An arginine on one of the target's helices stands at the centre of this site, with charged neighbours on one side and a patch of alanines and a β-strand nearby. The target is a putative GNAT family N-acyltransferase from Burkholderiaceae, and the binder is a 120-residue nanobody. All structures and changes in binding described here are a computational model's predictions, not experimental observations.

Target sequence: MEWHCCEFEHLSSVDLYAILRARNAVLVVEDAHTHLDIDGKDADALHIFARVRDGNTVEIAAYARLLPGDDIDPEVVIDKVLTSEACRDDDTLERLIERALTAAHAAWPDVAVRTHVPAPRHAFYKRFGFRKAYGPYLEQGTPFIGLIRPVDRSAGALRNLLSRVASAPHASDTDTRTDSRVHNRLPTDTGVNR

Starting nanobody: EVQLVESGGGLVQAGGSLRLSCAASGFLPPILESDWYRQAPGKQRVVVASITSGGSTYYSNSVKGRFTISRDNAKNTVYLQMNSLKPEDTAVYYCAAWVRLSRFLMTEYWGQGTQVTVSS

Backbone model:
Amino acid sequence: MEWHCCEFEHLSSVDLYAILRARNAVLVVEDAHTHLDIDGKDADALHIFARVRDGNTVEIAAYARLLPGDDIDPEVVIDKVLTSEACRDDDTLERLIERALTAAHAAWPDVAVRTHVPAPRHAFYKRFGFRKAYGPYLEQGTPFIGLIRPVDRSAGALRNLLSRVASAPHASDTDTRTDSRVHNRLPTDTGVNR
Amino acid sequence: EVQLVESGGGLVQAGGSLRLSCAASGFLPPILESDWYRQAPGKQRVVVASITSGGSTYYSNSVKGRFTISRDNAKNTVYLQMNSLKPEDTAVYYCAAWVRLSRFLMTEYWGQGTQVTVSS
Repeated sequence: MEWHCCEFEHLSSVDLYAILRARNAVLVVEDAHTHLDIDGKDADALHIFARVRDGNTVEIAAYARLLPGDDIDPEVVIDKVLTSEACRDDDTLERLIERALTAAHAAWPDVAVRTHVPAPRHAFYKRFGFRKAYGPYLEQGTPFIGLIRPVDRSAGALRNLLSRVASAPHASDTDTRTDSRVHNRLPTDTGVNR
Repeated sequence: EVQLVESGGGLVQAGGSLRLSCAASGFLPPILESDWYRQAPGKQRVVVASITSGGSTYYSNSVKGRFTISRDNAKNTVYLQMNSLKPEDTAVYYCAAWVRLSRFLMTEYWGQGTQVTVSS
């Protein structure tokens, strides 16, 4: 299993095909959600994935897409999150989210991170410092929530995040439901500005 | 080209200790995260410990409390202190680095591995 993060133009045709095949198989077919998965945003995104080669065949064990913010929603968006069926009962999903956050902070320092997930996923993302910003709302009969991870300028906050992923749920997590304006923490010193 | 090189592996009795080191053979791009993996015979390679550039650590449940990952930034070297070793810790140990090649390009570098054998 090999981890990669790159822009669309850096993807080989083999890797791009494998990514889109995995997104279709999991996010459309397995999840039974009819939607336009190839939505025209991939060319402007970072693609984070773990691949497995088998001869000339490439399989995707994990994938997430990072979208830069815009004028309306300035946060970096993590979406298209998936793992292969073989990687559902191990730490692959935790590794994917940790690496997506690390890549987001490296590429866009000082920018909060947003995602939209089915409501049952709330507790999982809370361990990574995400807070509920709005919802629940229904999407094709499924309750979804909007989550925001605030900007964190403390050197110790990333340490606390990784500790919480590795241990029991946080006793000190008392965040109340708030809208997207709750992302006011400073970025880490590891940020890179272009 | 840069390569990661593990050292400190070997044969040790159960209950003993080893310290693994991982150093680069040349210039490394900025490291976002350093990892130790292990692969037991006939098993998949699994992560046992990780440390971010900010100093945050992760340990798998099987090694938590016995293994300690650390980084010496001056030597650009990552360590795995392995205490209270058990026969089930027998594996090839690999270091890996998640590095930023550019603002939007990140990849892994891997070492060749070092054998750790724990006798009962």

Numbering is sequential along each chain and follows no antibody scheme. The central arginine is target R99, which starts out in salt bridges with binder E33, D35 and E108. CDR3 runs along the target strand from W3 to E7 and reaches the helix at A103, A106 and A107, while CDR2 and the framework face target D91 and R95.

The first variant, Y58R in CDR2, scores above the starting design. The tyrosine's hydrogen bond to target D91 becomes a salt bridge, and with target E94 and E98 nearby, a positive charge plausibly suits this corner. The pose also shifts: binder E33 gains contacts with the helix, while binder L32 loses target A106 and binder S50 loses target R95. The benefit may therefore go beyond one ion pair. Y58R is carried forward.

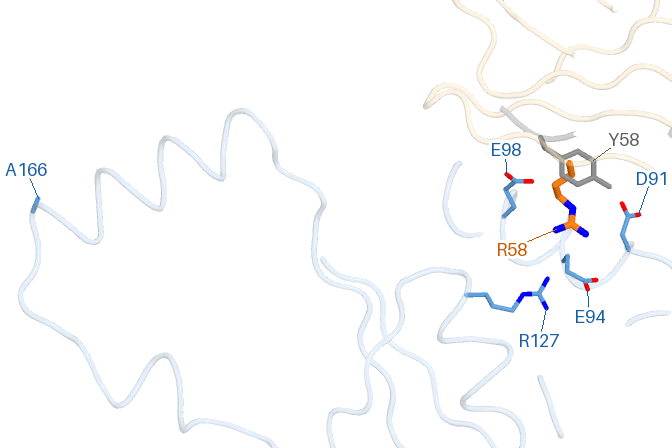
The Y58R edit near target D91, E94 and E98, with the old side chain in gray, the new one in orange and target residues in blue. The close-ups each come from a single predicted structure, whose polar contacts are dashed; some don't hold up in repeat predictions, and the text doesn't count them.

M106H, in CDR3, scores far below the best design so far. The methionine pairs its backbone with that of target C5 and lays its side chain against C5 and A103. With histidine the nanobody cannot be placed reliably, so there are no new contacts to interpret, though a polar ring seems a poor match for this nonpolar spot.

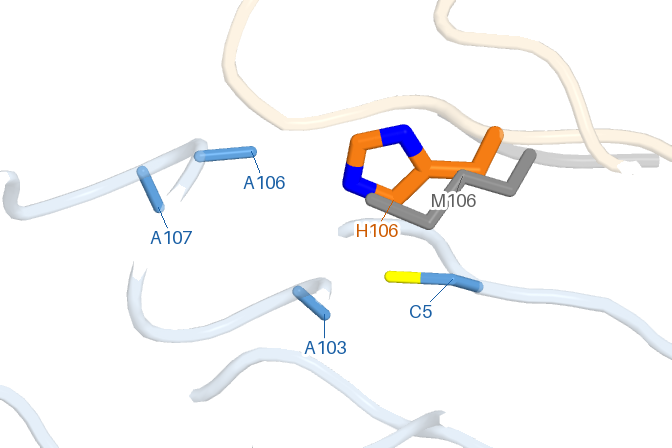
The M106H edit with target C5, A103, A106 and A107.

W98F, also in CDR3, is predicted to be harmless but brings no gain, so the tryptophan stays. Phenylalanine keeps the contacts with target W3, R99 and T102 and gives up the one with C5. A smaller aromatic ring apparently does most of the same work between strand and helix.

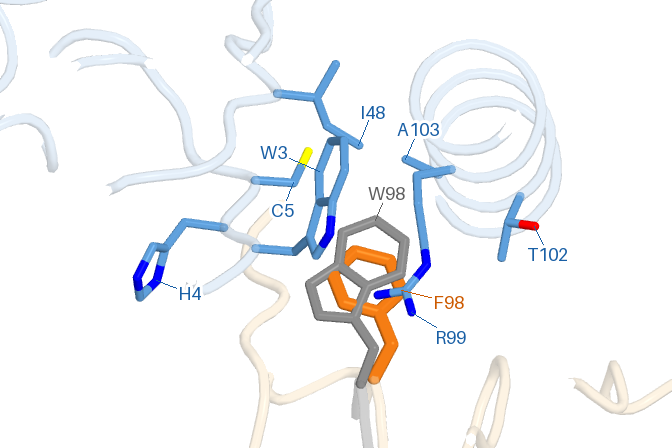
The W98F edit among target W3, C5, R99 and T102.

The M106F variant is inferior by the score. It retains the backbone hydrogen bond to target C5 and the packing against C5 and A103, and even reaches target A106. The local contacts do not explain the drop; perhaps a rigid ring fits less comfortably than flexible methionine.

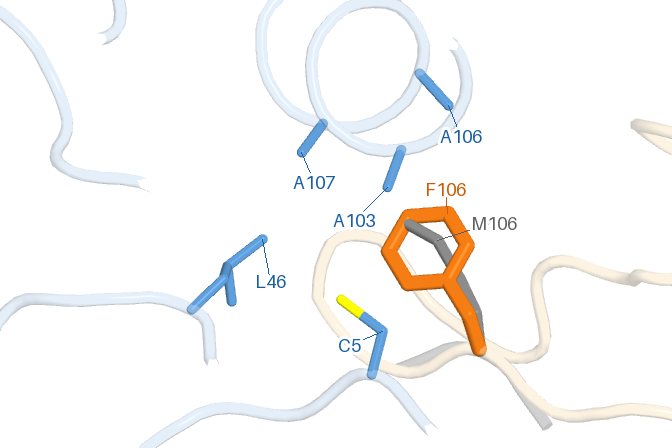
The M106F edit beside target C5, L46, A103 and A106.

R103F, in CDR3, is predicted to be very harmful. The arginine rests against target A107 and hydrogen-bonds to its backbone, whereas phenylalanine only grazes that residue. Binder E33 and T52 also lose their packing against target E98. Backbone carbonyls near a helix end are often free to accept a hydrogen bond, and a phenyl ring has no donor to offer, which probably accounts for part of the loss.

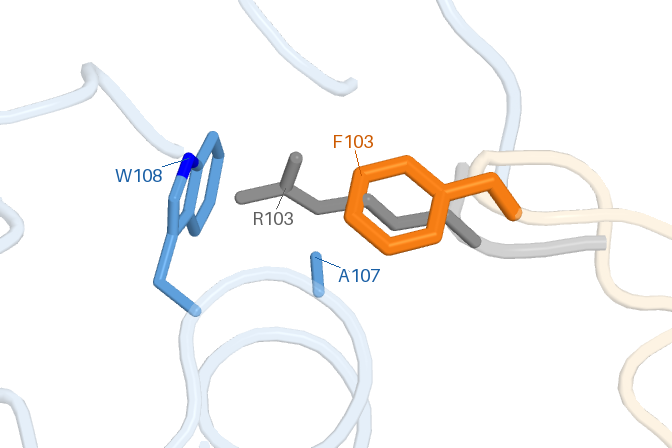
The R103F edit next to target A107 and W108.

E33V, in CDR1, scores above the best design so far. The glutamate has a salt bridge to target R99 and a hydrogen bond to T102, but it also sits close to the negative charge of target E98. Valine simply leans against R99. Removing the repulsion, along with the cost of partly burying a carboxylate, seems to be worth more than those polar bonds. E33V joins Y58R.

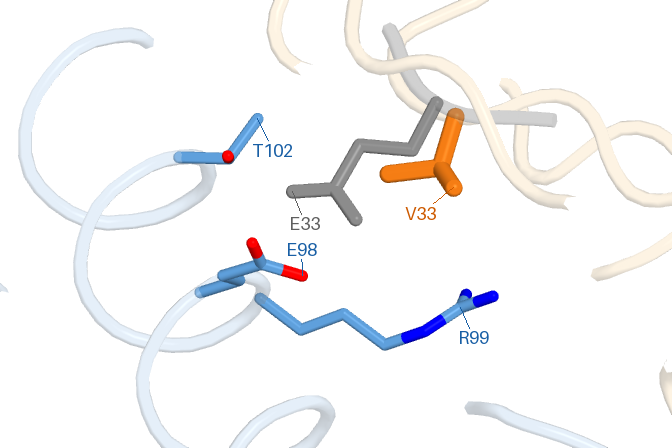
The E33V edit facing target E98, R99 and T102.

On this new background, M106H is predicted to be harmful. This time there is a pose to inspect, and histidine makes the same backbone bond to target C5 and touches the same C5 and A103 as methionine. With the partners unchanged, the likely difference is how well the side chain itself suits them.

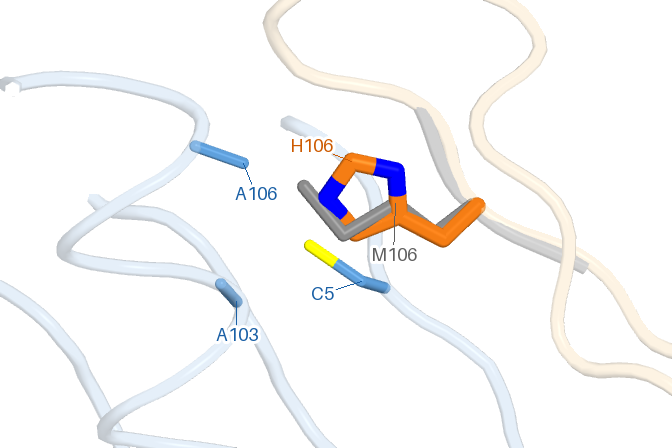
The M106H edit near target C5, A103 and A106.

R100Q, in CDR3, is predicted to be helpful. Glutamine keeps the arginine's hydrogen bond to the backbone of target A106 but no longer lies against that residue. Around it, binder L32 regains target A106 and binder W98 reaches target A103, while binder L105 leaves target C6. A shorter, neutral donor may let its neighbours settle onto the helix. The best design so far now carries Y58R, E33V and R100Q.

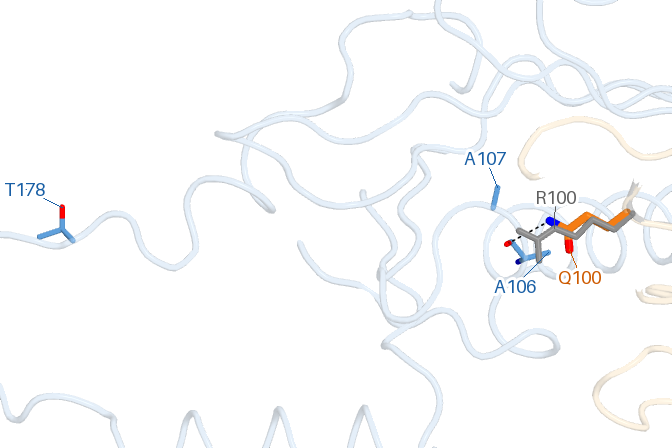
The R100Q edit beside target A106 and A107.

With those three edits in place, M106H scores below the best design so far. Histidine again preserves the contacts with target C5 and A103. Binder L105 recovers target C6, but binder L32 and Q100 lose their hold on target A106, and binder W98 loses target A103. Here the ring appears to disturb how the surrounding residues meet the helix.

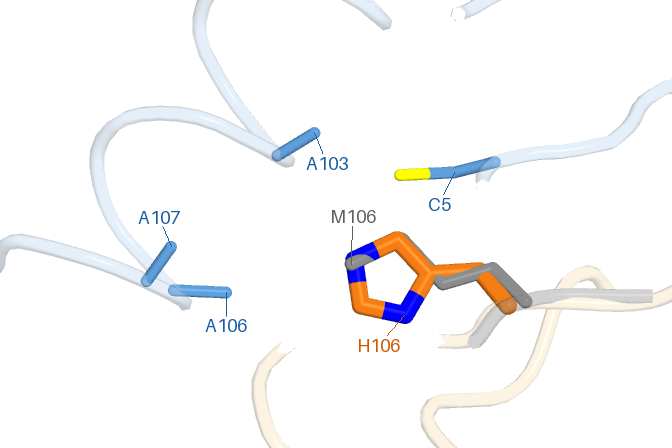
The M106H edit and the surrounding target C5, A103, A106 and A107.

P29S, in CDR1, leaves the score about where it was and is not kept. Neither proline nor serine makes a lasting contact with the target, and the loop seems not to depend on proline's stiffness.

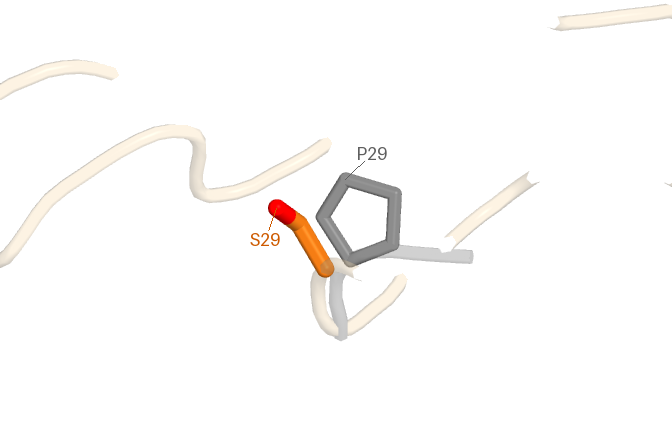
The P29S edit, with the old binder laid onto the new pose and no target residue close enough to draw.

Further along CDR1, L32E is predicted to be harmful. Leucine spans target T102 and A106, while glutamate touches only T102. Other contacts rearrange, and binder Q100 loses its hydrogen bond to target A106. The methyl groups of threonine and alanine offer a carboxylate little, so a hydrophobic side chain is probably the better partner.

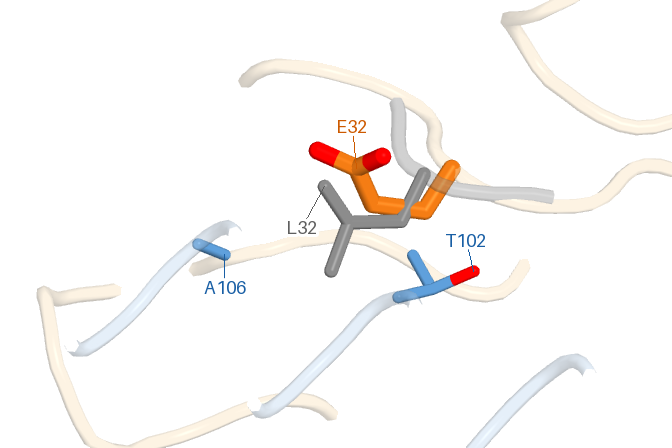
The L32E edit against target T102 and A106.

V33E, which restores the starting residue, is inferior by the score. In place of valine's simple contact with target R99, glutamate forms salt bridges to both R95 and R99, but it again comes close to target E98. Binder W98 also loses its hydrogen bond to the backbone of target W3. The exchange has now run in both directions, and both favor valine despite the salt bridges on offer.

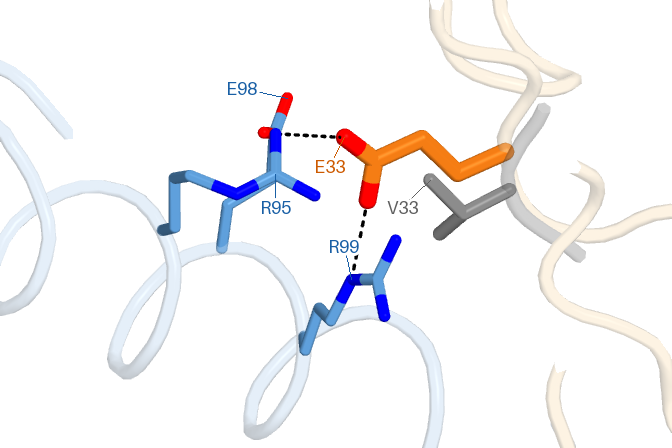
The V33E edit with target R95, E98 and R99.

Y59D, in CDR2, scores about level with the best design so far and is set aside. Tyrosine and aspartate both merely brush target D91 and R95, presumably too lightly for the new charge to matter.

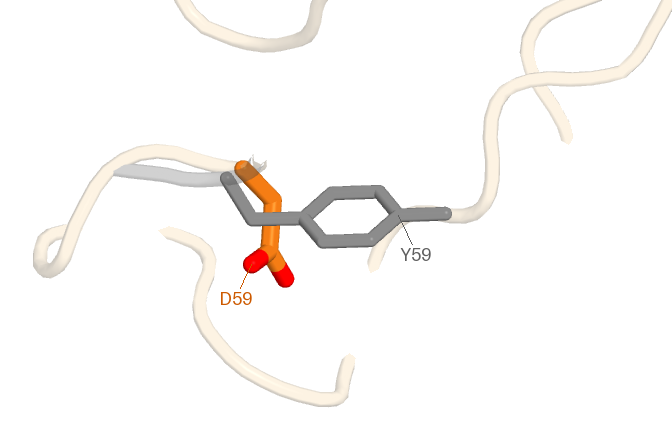
The Y59D edit, with no target residue near enough to be drawn.

The CDR3 variant F104V scores below the best design so far. Phenylalanine reaches across target E7, L46, A107 and W108, where the sheet meets the end of the helix. Valine keeps E7 and L46 but loses the other two. Being hydrophobic is apparently not enough here without the size to span the patch.

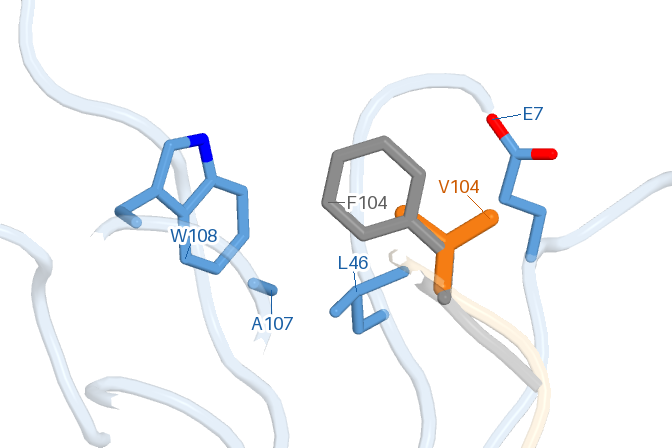
The F104V edit among target E7, L46, A107 and W108.

V33I is predicted to be harmless, with no advantage over valine, which stays. Isoleucine rests against target R99 just as valine does, while binder W98 trades target A103 for T102. The extra carbon seems to fit without finding anything new to do.

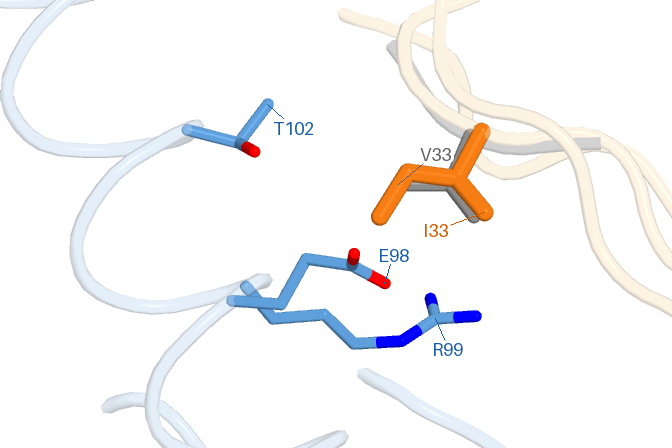
The V33I edit near target E98, R99 and T102.

Y59L makes no real difference to the score and is not adopted. Leucine, like tyrosine, stays at the fringe of target D91 and R95. Aromatic, acidic and aliphatic residues all fare alike here, as expected of a peripheral position.

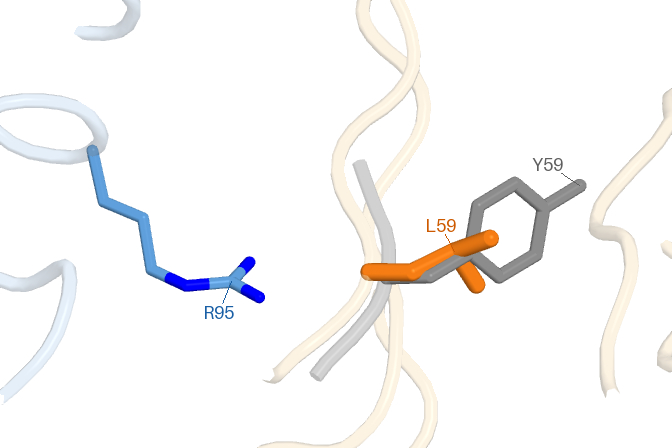
The Y59L edit beside target R95.

R103Y is inferior by the score. The arginine's hydrogen bond to the backbone of target A107 disappears, tyrosine makes only glancing contact with target A106 and A107, and the pose shifts. Its hydroxyl could donate a hydrogen bond in principle, but the stiff ring probably cannot put it in place.

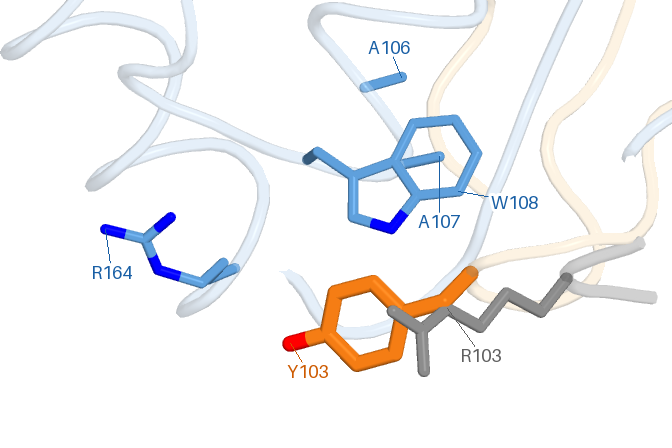
The R103Y edit near target A106, A107 and W108.

At the same position, R103K scores on a par with the best design so far, and arginine is retained. Lysine lies against target A107 without the backbone hydrogen bond, and binder Q100 picks up packing against target A106. That hydrogen bond therefore looks dispensable. What arginine and lysine share, and both aromatics lack, is a long, flexible, positively charged chain, which may suit the partial negative charge at a helix's C-terminal end.

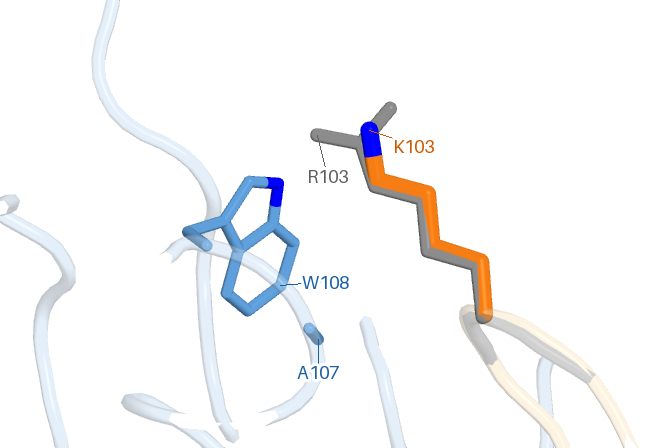
The R103K edit next to target A107 and W108.

The best design overall combines E33V, Y58R and R100Q. It scores far above the starting nanobody, and its interface is predicted with confidence.

Final nanobody: EVQLVESGGGLVQAGGSLRLSCAASGFLPPILVSDWYRQAPGKQRVVVASITSGGSTRYSNSVKGRFTISRDNAKNTVYLQMNSLKPEDTAVYYCAAWVQLSRFLMTEYWGQGTQVTVSS

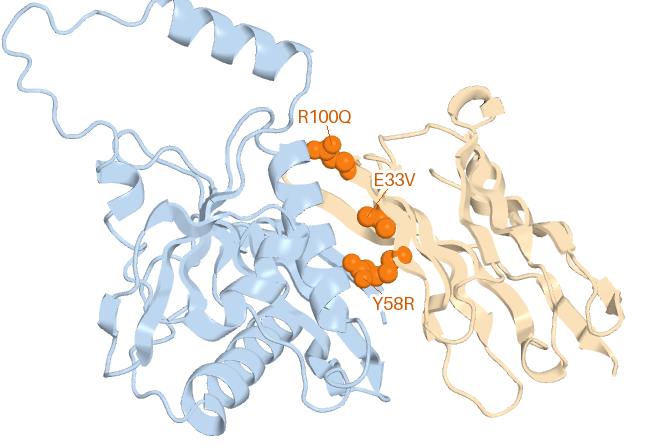
The whole final complex, with the target in pale blue, the binder in pale orange and the side chains changed by E33V, Y58R and R100Q as orange spheres.

The predictions favor a binder whose CDR3 ties the target's strand to its helix. Binder M106 pairs with the backbone of target C5, and its flexible, nonpolar side chain is preferred to histidine or phenylalanine. Binder position 104 is best served by a large hydrophobic ring that reaches target A107 and W108, while position 98 accepts tryptophan or phenylalanine. At the helix end, the predictions favor arginine or lysine over aromatics at binder position 103, and glutamine over arginine at 100.

Along the helix, the favored chemistry follows the local surface: leucine at binder position 32 over target T102 and A106, valine or isoleucine at binder position 33 against target R99, and arginine at binder position 58 among target D91, E94 and E98, the last being its final salt-bridge partner. Binder D35 and E108 keep their salt bridges to target R99, though no variant tests them, and binder positions 29 and 59 tolerate the edits tried. Glutamate is best avoided at binder positions 32 and 33, where it meets a largely nonpolar patch or a like charge, however inviting the target's arginines look.